User: Which surface does this nanobody cover on its target, the plasmid maintenance killer toxin HigB-1 from Neisseria zoodegmatis?

Target: MIKSFKHKGLAIFFETGNKAGIQANHAEKLKLQLSALNRATSPRDVNAPGWQLHQLSGNLKDHWSIKVNGNWRITFRFNGNDVEVVDYQDYH

Starting nanobody: QVQLQESGGGLVQAGGSLRLSCAASGSVIGEAVTTWYRQAPGKQREWVATMTDEGKLIYASSVEGRFTLSRDNAKNTVYLQMNSLKPEDTAVYYCNLLYDRWRYWGQGTQVTVSS

This is the structural model for those sequences.
């Protein structure tokens, strides 16, 4: 279950479907990915084709990343069976 | 840390009204995103309505025009006024609070609408 967000606009989109705080053309994929994160109990539960799941390194070594579209990614960490600090950013 | 308590549920005839309350511990309601969900037995939890931290009110199409959100910051409470109730509104209603990046849940309050 998603317990916390770092990105406020993504959090509002997750709760309501309001797209104002996200890239509007990402809405369908974000809905699928956030729904999967909310059901997930481990990183492998979000290892879908084309999502390019990988673990981050350095200061974010306990974090994971999945691809939204273009250079945009969702990052998050697991705390037991829960997902925390869900973020959404453009990785130029 | 933040605790939520729903109240105001009960049994009501179709066409009737109920007012649900979501009371939060501490002075958090004015800075939080407050969302009502509902879940009927054997069904998926469904979004009902949201008050954003900026005070914007957003409703599901199934309840728009019948349900109204409001808040009382002095009482740390968000209200869901439910009018023109239908049997299909029967569910456990849950309050969710997004405050300081964290999501908090209440235990739910039962609403039953008889024909």

Advisor: The site is mainly the target's N-terminal loop, Met1 to His7, and the helical stretch from Lys8 to Thr16. Numbering is sequential along each chain, not an antibody scheme. All structures and outcomes here are computed predictions, not measurements. Each mutant is compared with the parent sequence, meaning the best design so far.

User: The starting nanobody has no reliable pose, so its CDR3 residue Leu98 has no known partners. Is Leu98Trp bad news for binding?

Advisor: Yes, predicted binding suffers. The pose stays uncertain with the bulky indole, leaving no contacts to explain why.

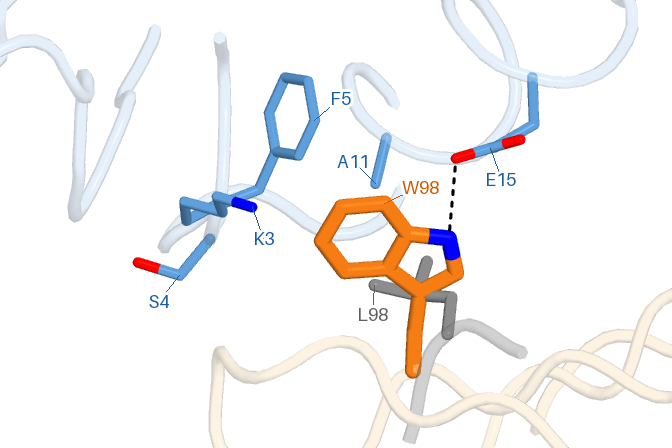
Leu98Trp near target Phe5, Ala11 and Glu15, with the old side chain gray, the new one orange and target residues blue. The close-ups each come from a single predicted structure, whose polar contacts are dashed; the text counts only contacts that most of the models share.

User: Verdict on Leu98Lys, at the same unplaced leucine?

Advisor: Detrimental, as predicted. The charged side chain brings no dependable pose either, so the cause is unclear and leucine stays.

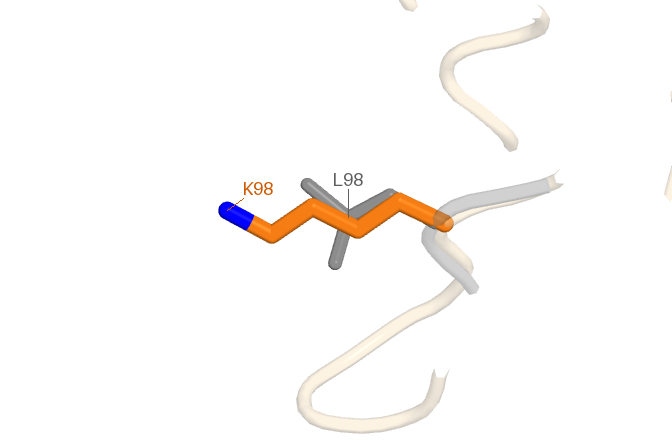
Leu98Lys, with the old binder laid onto the new pose and no target residue close enough to draw.

User: Arg103 in CDR3 also lacks defined contacts. Explain what Arg103Phe does to binding.

Advisor: It enhances predicted binding, and this mutant becomes the parent sequence. A pose emerges in which Phe103 rests against target Lys3, Phe5 and Glu15 and forms a backbone-to-backbone hydrogen bond with Lys3. The flat ring probably helps seat CDR3 between loop and helix.

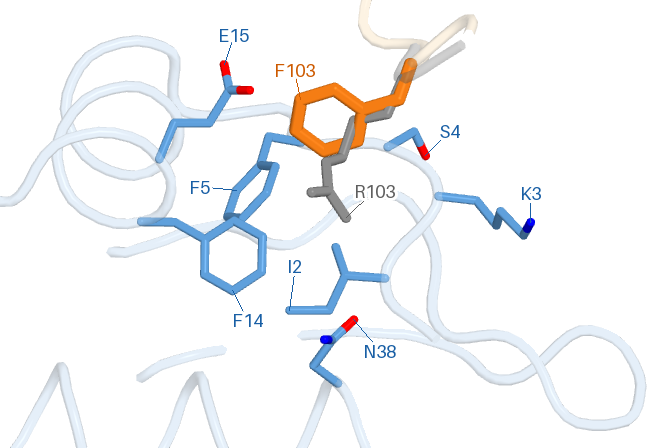
Arg103Phe among target Ile2, Lys3, Phe5, Phe14 and Glu15.

User: Leu57 in CDR2 has no lasting target contact, while Arg101 in CDR3 touches target Phe5 and Lys6, with a backbone hydrogen bond to Phe5. Is complex formation favored by Leu57Pro with Arg101Tyr?

Advisor: It is strongly disfavored in the prediction, and the pose becomes unreliable. Proline could distort CDR2 or tyrosine could fit poorly, but their effects can't be separated.

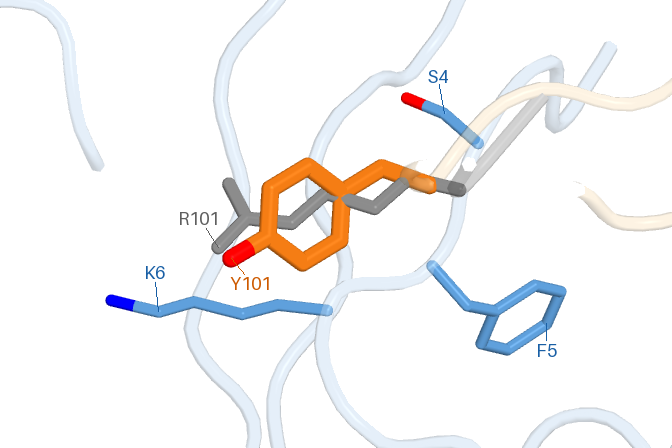
Arg101Tyr beside target Ser4, Phe5 and Lys6.

User: Leu98 grazes target Ala11, and Trp102 in CDR3 lies against target Lys3, Ser4 and Glu84. Will Leu98Val with Trp102Met let the nanobody engage more strongly?

Advisor: No, it is predicted to engage far less strongly. No clear docking remains. Both side chains shrink, so lost packing is plausible at either position.

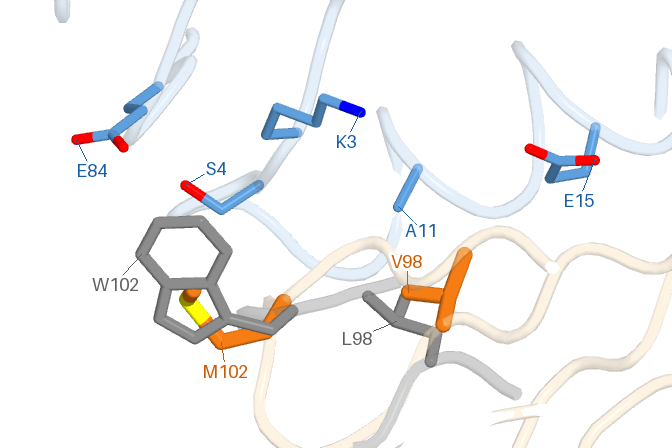
Trp102Met and Leu98Val with target Lys3, Ser4, Ala11, Glu15 and Glu84.

User: Phe103 meets target Lys3, Phe5 and Glu15. If Phe103Met were built, would it beat the parent sequence?

Advisor: Probably not; it is expected to fall far short. The model cannot place it with confidence. Methionine is hydrophobic too, but its flexible chain may be a poor stand-in for a flat ring.

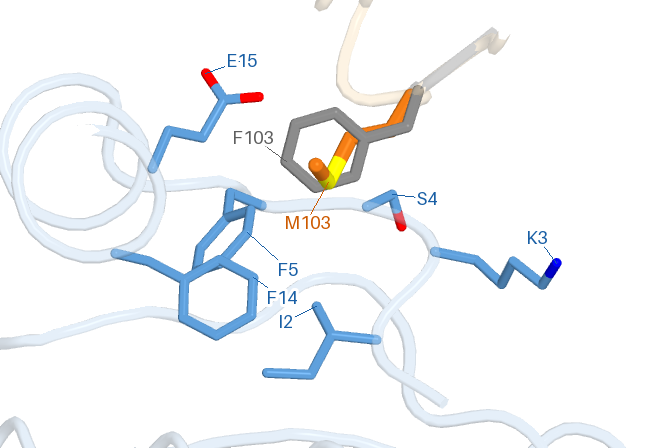
Phe103Met near target Lys3, Phe5, Phe14 and Glu15.

User: Arg101 still touches target Phe5 and Lys6. Is Arg101Leu bad news?

Advisor: No, good news: predicted binding rises sharply, making this the parent sequence. Leu101 keeps those contacts, including the backbone bond, and also reaches target Lys8. A compact, uncharged side chain plausibly suits these lysines better than a positive one.

Elsewhere, nanobody Val33 gains target Glu15 and Thr16, and Thr52 gains Thr16. Nanobody Trp47 and Thr50 leave Thr16, and Asp53 no longer packs against target Lys8.

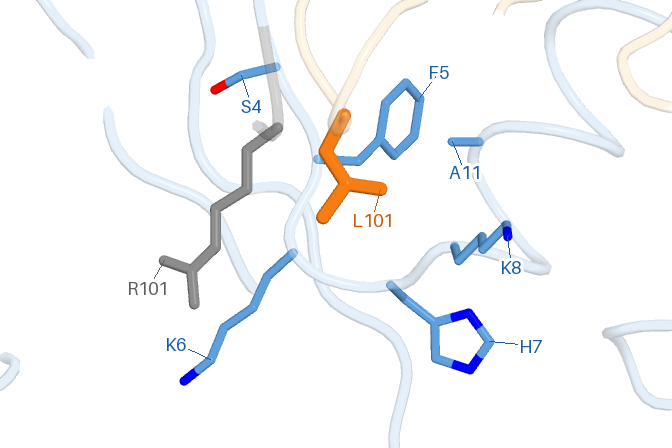
Arg101Leu beside target Phe5, Lys6 and Lys8.

User: Asn96, at the base of CDR3, only brushes target Glu15. Verdict on Asn96Asp?

Advisor: Highly detrimental in the prediction, with no trustworthy pose. The shape hardly changes, so repulsion between the new carboxylate and Glu15 is a likely cause.

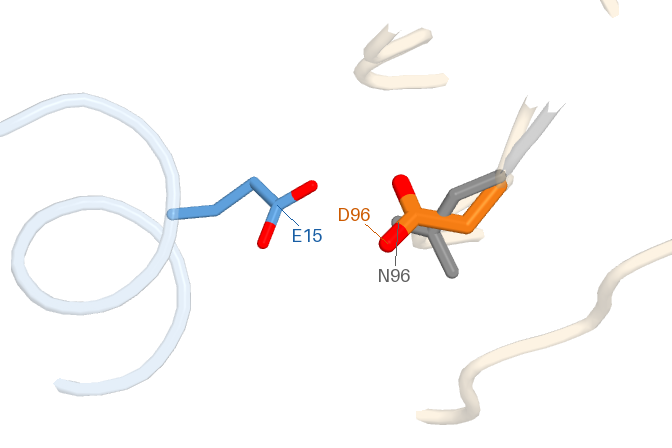
Asn96Asp near target Glu15.

User: Leu98 now nestles against target Ala11 and Glu15. What does Leu98Ile do?

Advisor: It severely impairs predicted binding, and the docking becomes uncertain. Isoleucine is the same size but branches nearer the backbone, suggesting that this spot demands a particular shape.

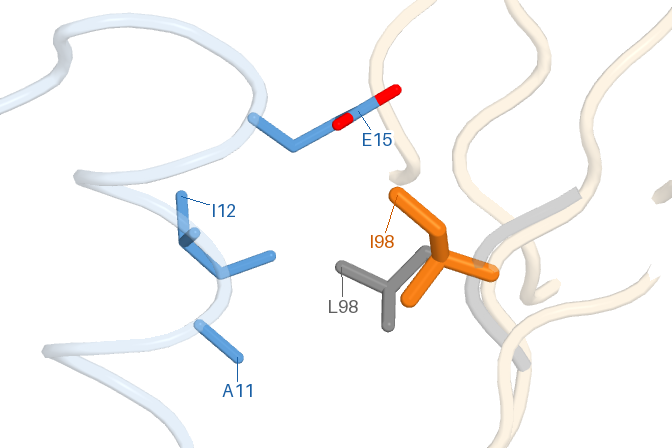
Leu98Ile laid onto the earlier design's pose, near target Ala11, Ile12 and Glu15.

User: Phe103 now contacts target Ile2, Lys3, Phe5, Phe14 and Glu15. Is complex formation favored or disfavored by Phe103Asn?

Advisor: Heavily disfavored, by prediction. No convincing pose survives, probably because a short polar side chain cannot span this partly hydrophobic patch.

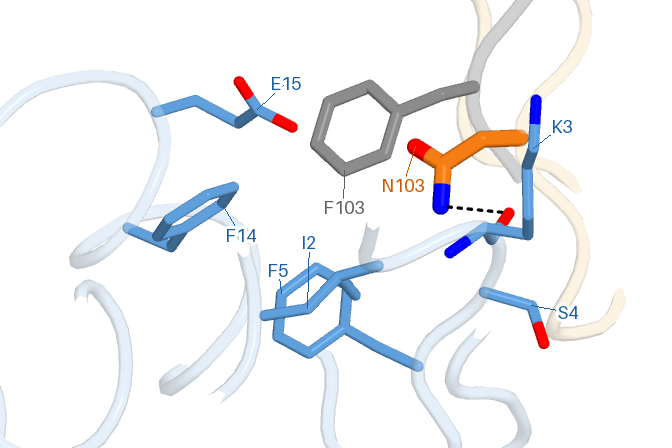
Phe103Asn among target Ile2, Lys3, Phe5, Phe14 and Glu15.

User: Val33 in CDR1 touches target Glu15 and Thr16, and Thr52 in CDR2 touches Thr16. Will Val33Ile with Thr52Leu give stronger engagement?

Advisor: No, the modelled engagement is much weaker. Both new residues contact target Ile12 instead. Nanobody Trp47 and Thr50 return to Thr16, and Asp53 forms a salt bridge with target Lys8, but Leu98 loses Ala11 and Glu15 while Leu101 loses Lys8. The added bulk seems to cost CDR3 its hold on the helix, though neither substitution is isolated.

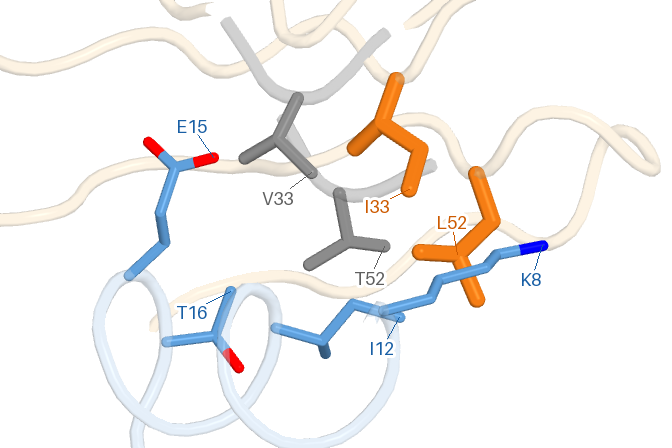
Val33Ile and Thr52Leu with target Lys8, Ile12, Glu15 and Thr16.

User: Val33 sits against target Glu15 and Thr16, and Leu98 against Ala11 and Glu15. Would a mutant with Val33Ile and Leu98Tyr beat the parent sequence?

Advisor: Probably not; it is predicted to fall short. The pose shifts, putting Ile33 on target Lys8 and Ile12. Tyr98 meets target Phe5, Lys8 and Ala11 and hydrogen-bonds to the Phe5 backbone. The same Trp47, Thr50 and Asp53 contacts appear, while Thr52 loses target Thr16, Leu101 loses Lys8 and Phe103 loses Ile2. Val33Ile is common to both rearrangements and may drive them, but it is never tested alone.

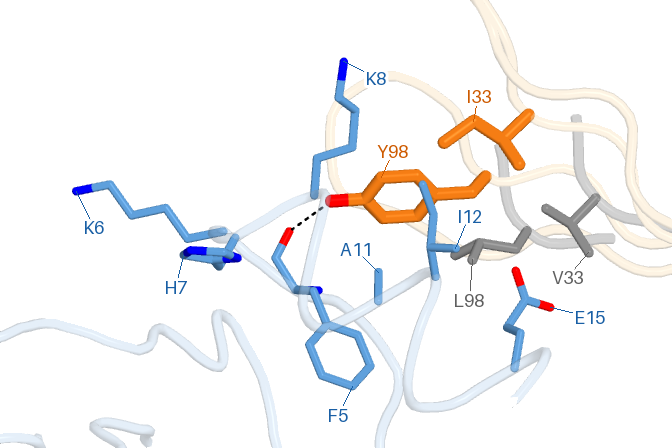
Leu98Tyr and Val33Ile with target Phe5, Lys8, Ala11, Ile12 and Glu15.

User: Ile58 in CDR2 makes only glancing contact with target Thr16. Is Ile58Ser bad news?

Advisor: Yes, predicted binding suffers badly, and the pose is no longer dependable. So light a contact doesn't explain that; isoleucine may support the nanobody's own structure.

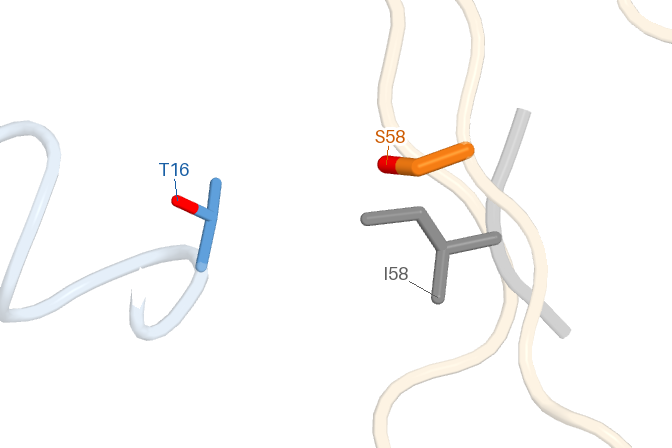
Ile58Ser near target Thr16.

User: With Leu101 present, Phe103 spans target Ile2, Lys3, Phe5, Phe14 and Glu15. Verdict on Phe103Met in this setting?

Advisor: Strongly detrimental again, as computed, with no settled pose. Methionine seems to suit this patch poorly whether position 101 holds arginine or leucine.

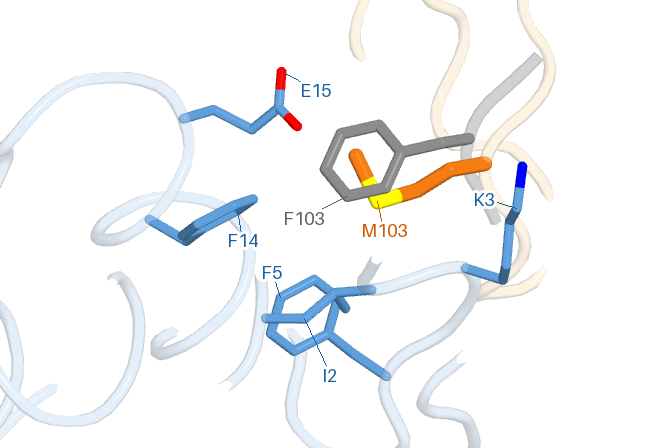
Phe103Met among target Ile2, Lys3, Phe5, Phe14 and Glu15.

User: Asp53 in CDR2 skims target Lys8 and Ile12, and Leu101 contacts Phe5, Lys6 and Lys8. Explain what Asp53Tyr with Leu101Met does.

Advisor: The pair greatly impairs predicted binding and leaves the docking unresolved. Losing a negative charge near Lys8, adding a bulky ring or replacing leucine's branched shape could each contribute.

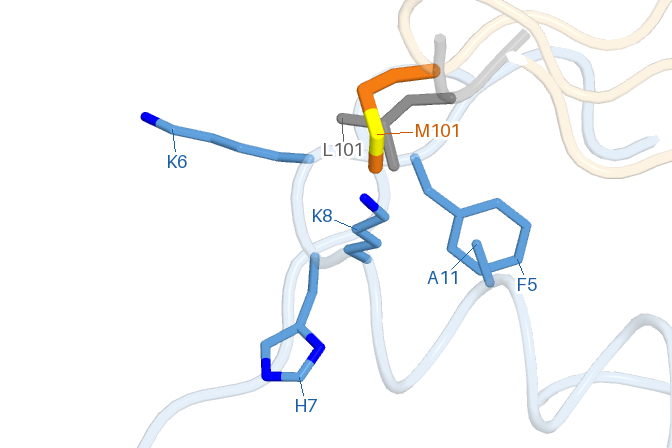
Leu101Met beside target Phe5, Lys6 and Lys8.

User: Gly30 in CDR1 has no consistent target contact, and Phe103 covers the patch from target Ile2 to Glu15. Is complex formation favored by Gly30Ser with Phe103Arg?

Advisor: It is favored in the prediction, and both substitutions enter the parent sequence. Ser30 makes no steady contact either. Arg103 retains the packing on target Ile2, Lys3, Phe5 and Phe14 and the backbone bond with Lys3. It adds a salt bridge to target Glu15 and hydrogen bonds to Asn38 and the Ile2 backbone. Nanobody Trp105 gains target Met1, while nanobody Tyr37 loses its hydrogen bond to Glu15.

Arginine's flat, charged tip may fill the ring's place while adding polar bonds. Yet the starting design has Arg103 and no reliable pose, so its value probably depends on Leu101, Ser30 or both. An indirect benefit from Ser30 cannot be excluded.

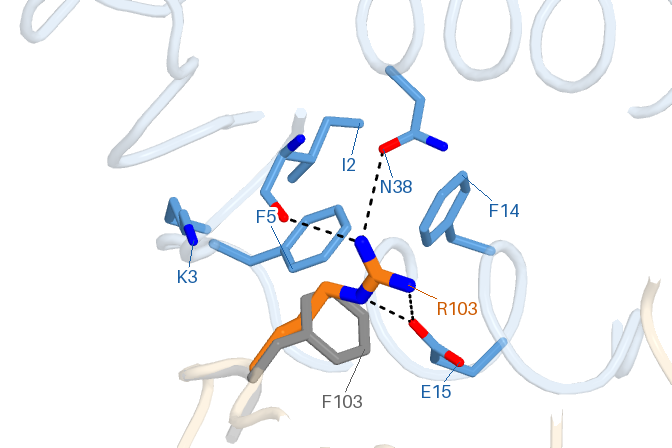
Phe103Arg among target Ile2, Lys3, Phe5, Phe14, Glu15 and Asn38.

User: Which design is best overall, and what does this target want?

Advisor: The best is that last mutant: QVQLQESGGGLVQAGGSLRLSCAASGSVISEAVTTWYRQAPGKQREWVATMTDEGKLIYASSVEGRFTLSRDNAKNTVYLQMNSLKPEDTAVYYCNLLYDLWRYWGQGTQVTVSS

It differs from the start only by Gly30Ser and Arg101Leu, yet has far better predicted binding and a confidently modelled interface.

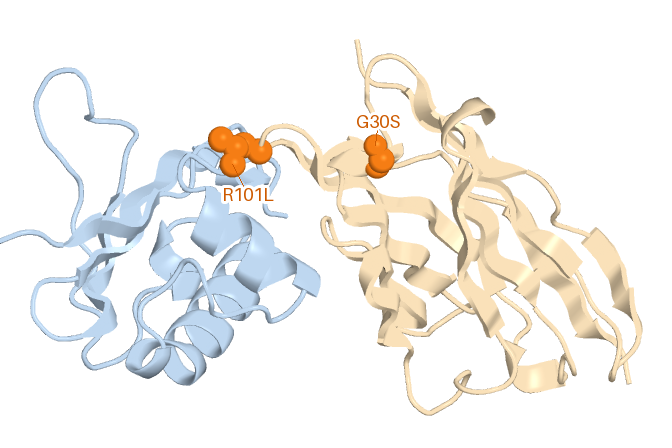
The whole final complex, with the target pale blue, the binder pale orange and side chains that differ from the start as orange spheres.

The predictions favor a CDR3 that pairs its backbone with target Lys3 and Phe5. They favor leucine at 101 beside target Lys6 and Lys8, and leucine at 98 against Ala11 and Glu15. Position 103 seems to need a large side chain with a flat group: phenylalanine or, alongside Leu101 and Ser30, arginine reaching target Glu15 and Asn38. Nanobody Trp102 covers target Lys3 and Ser4, and Trp105 covers Met1. The modestly sized Val33 and Thr52 rest on target Thr16, though substitutions at 33, 52 and 102 are only tested in pairs.

The predictions argue against a negative charge at 96, serine at 58, methionine or asparagine at 103, and even a conservative swap at 98. Extra bulk at 33 and 52 also looks risky, since the contacts it brings come at the expense of CDR3's.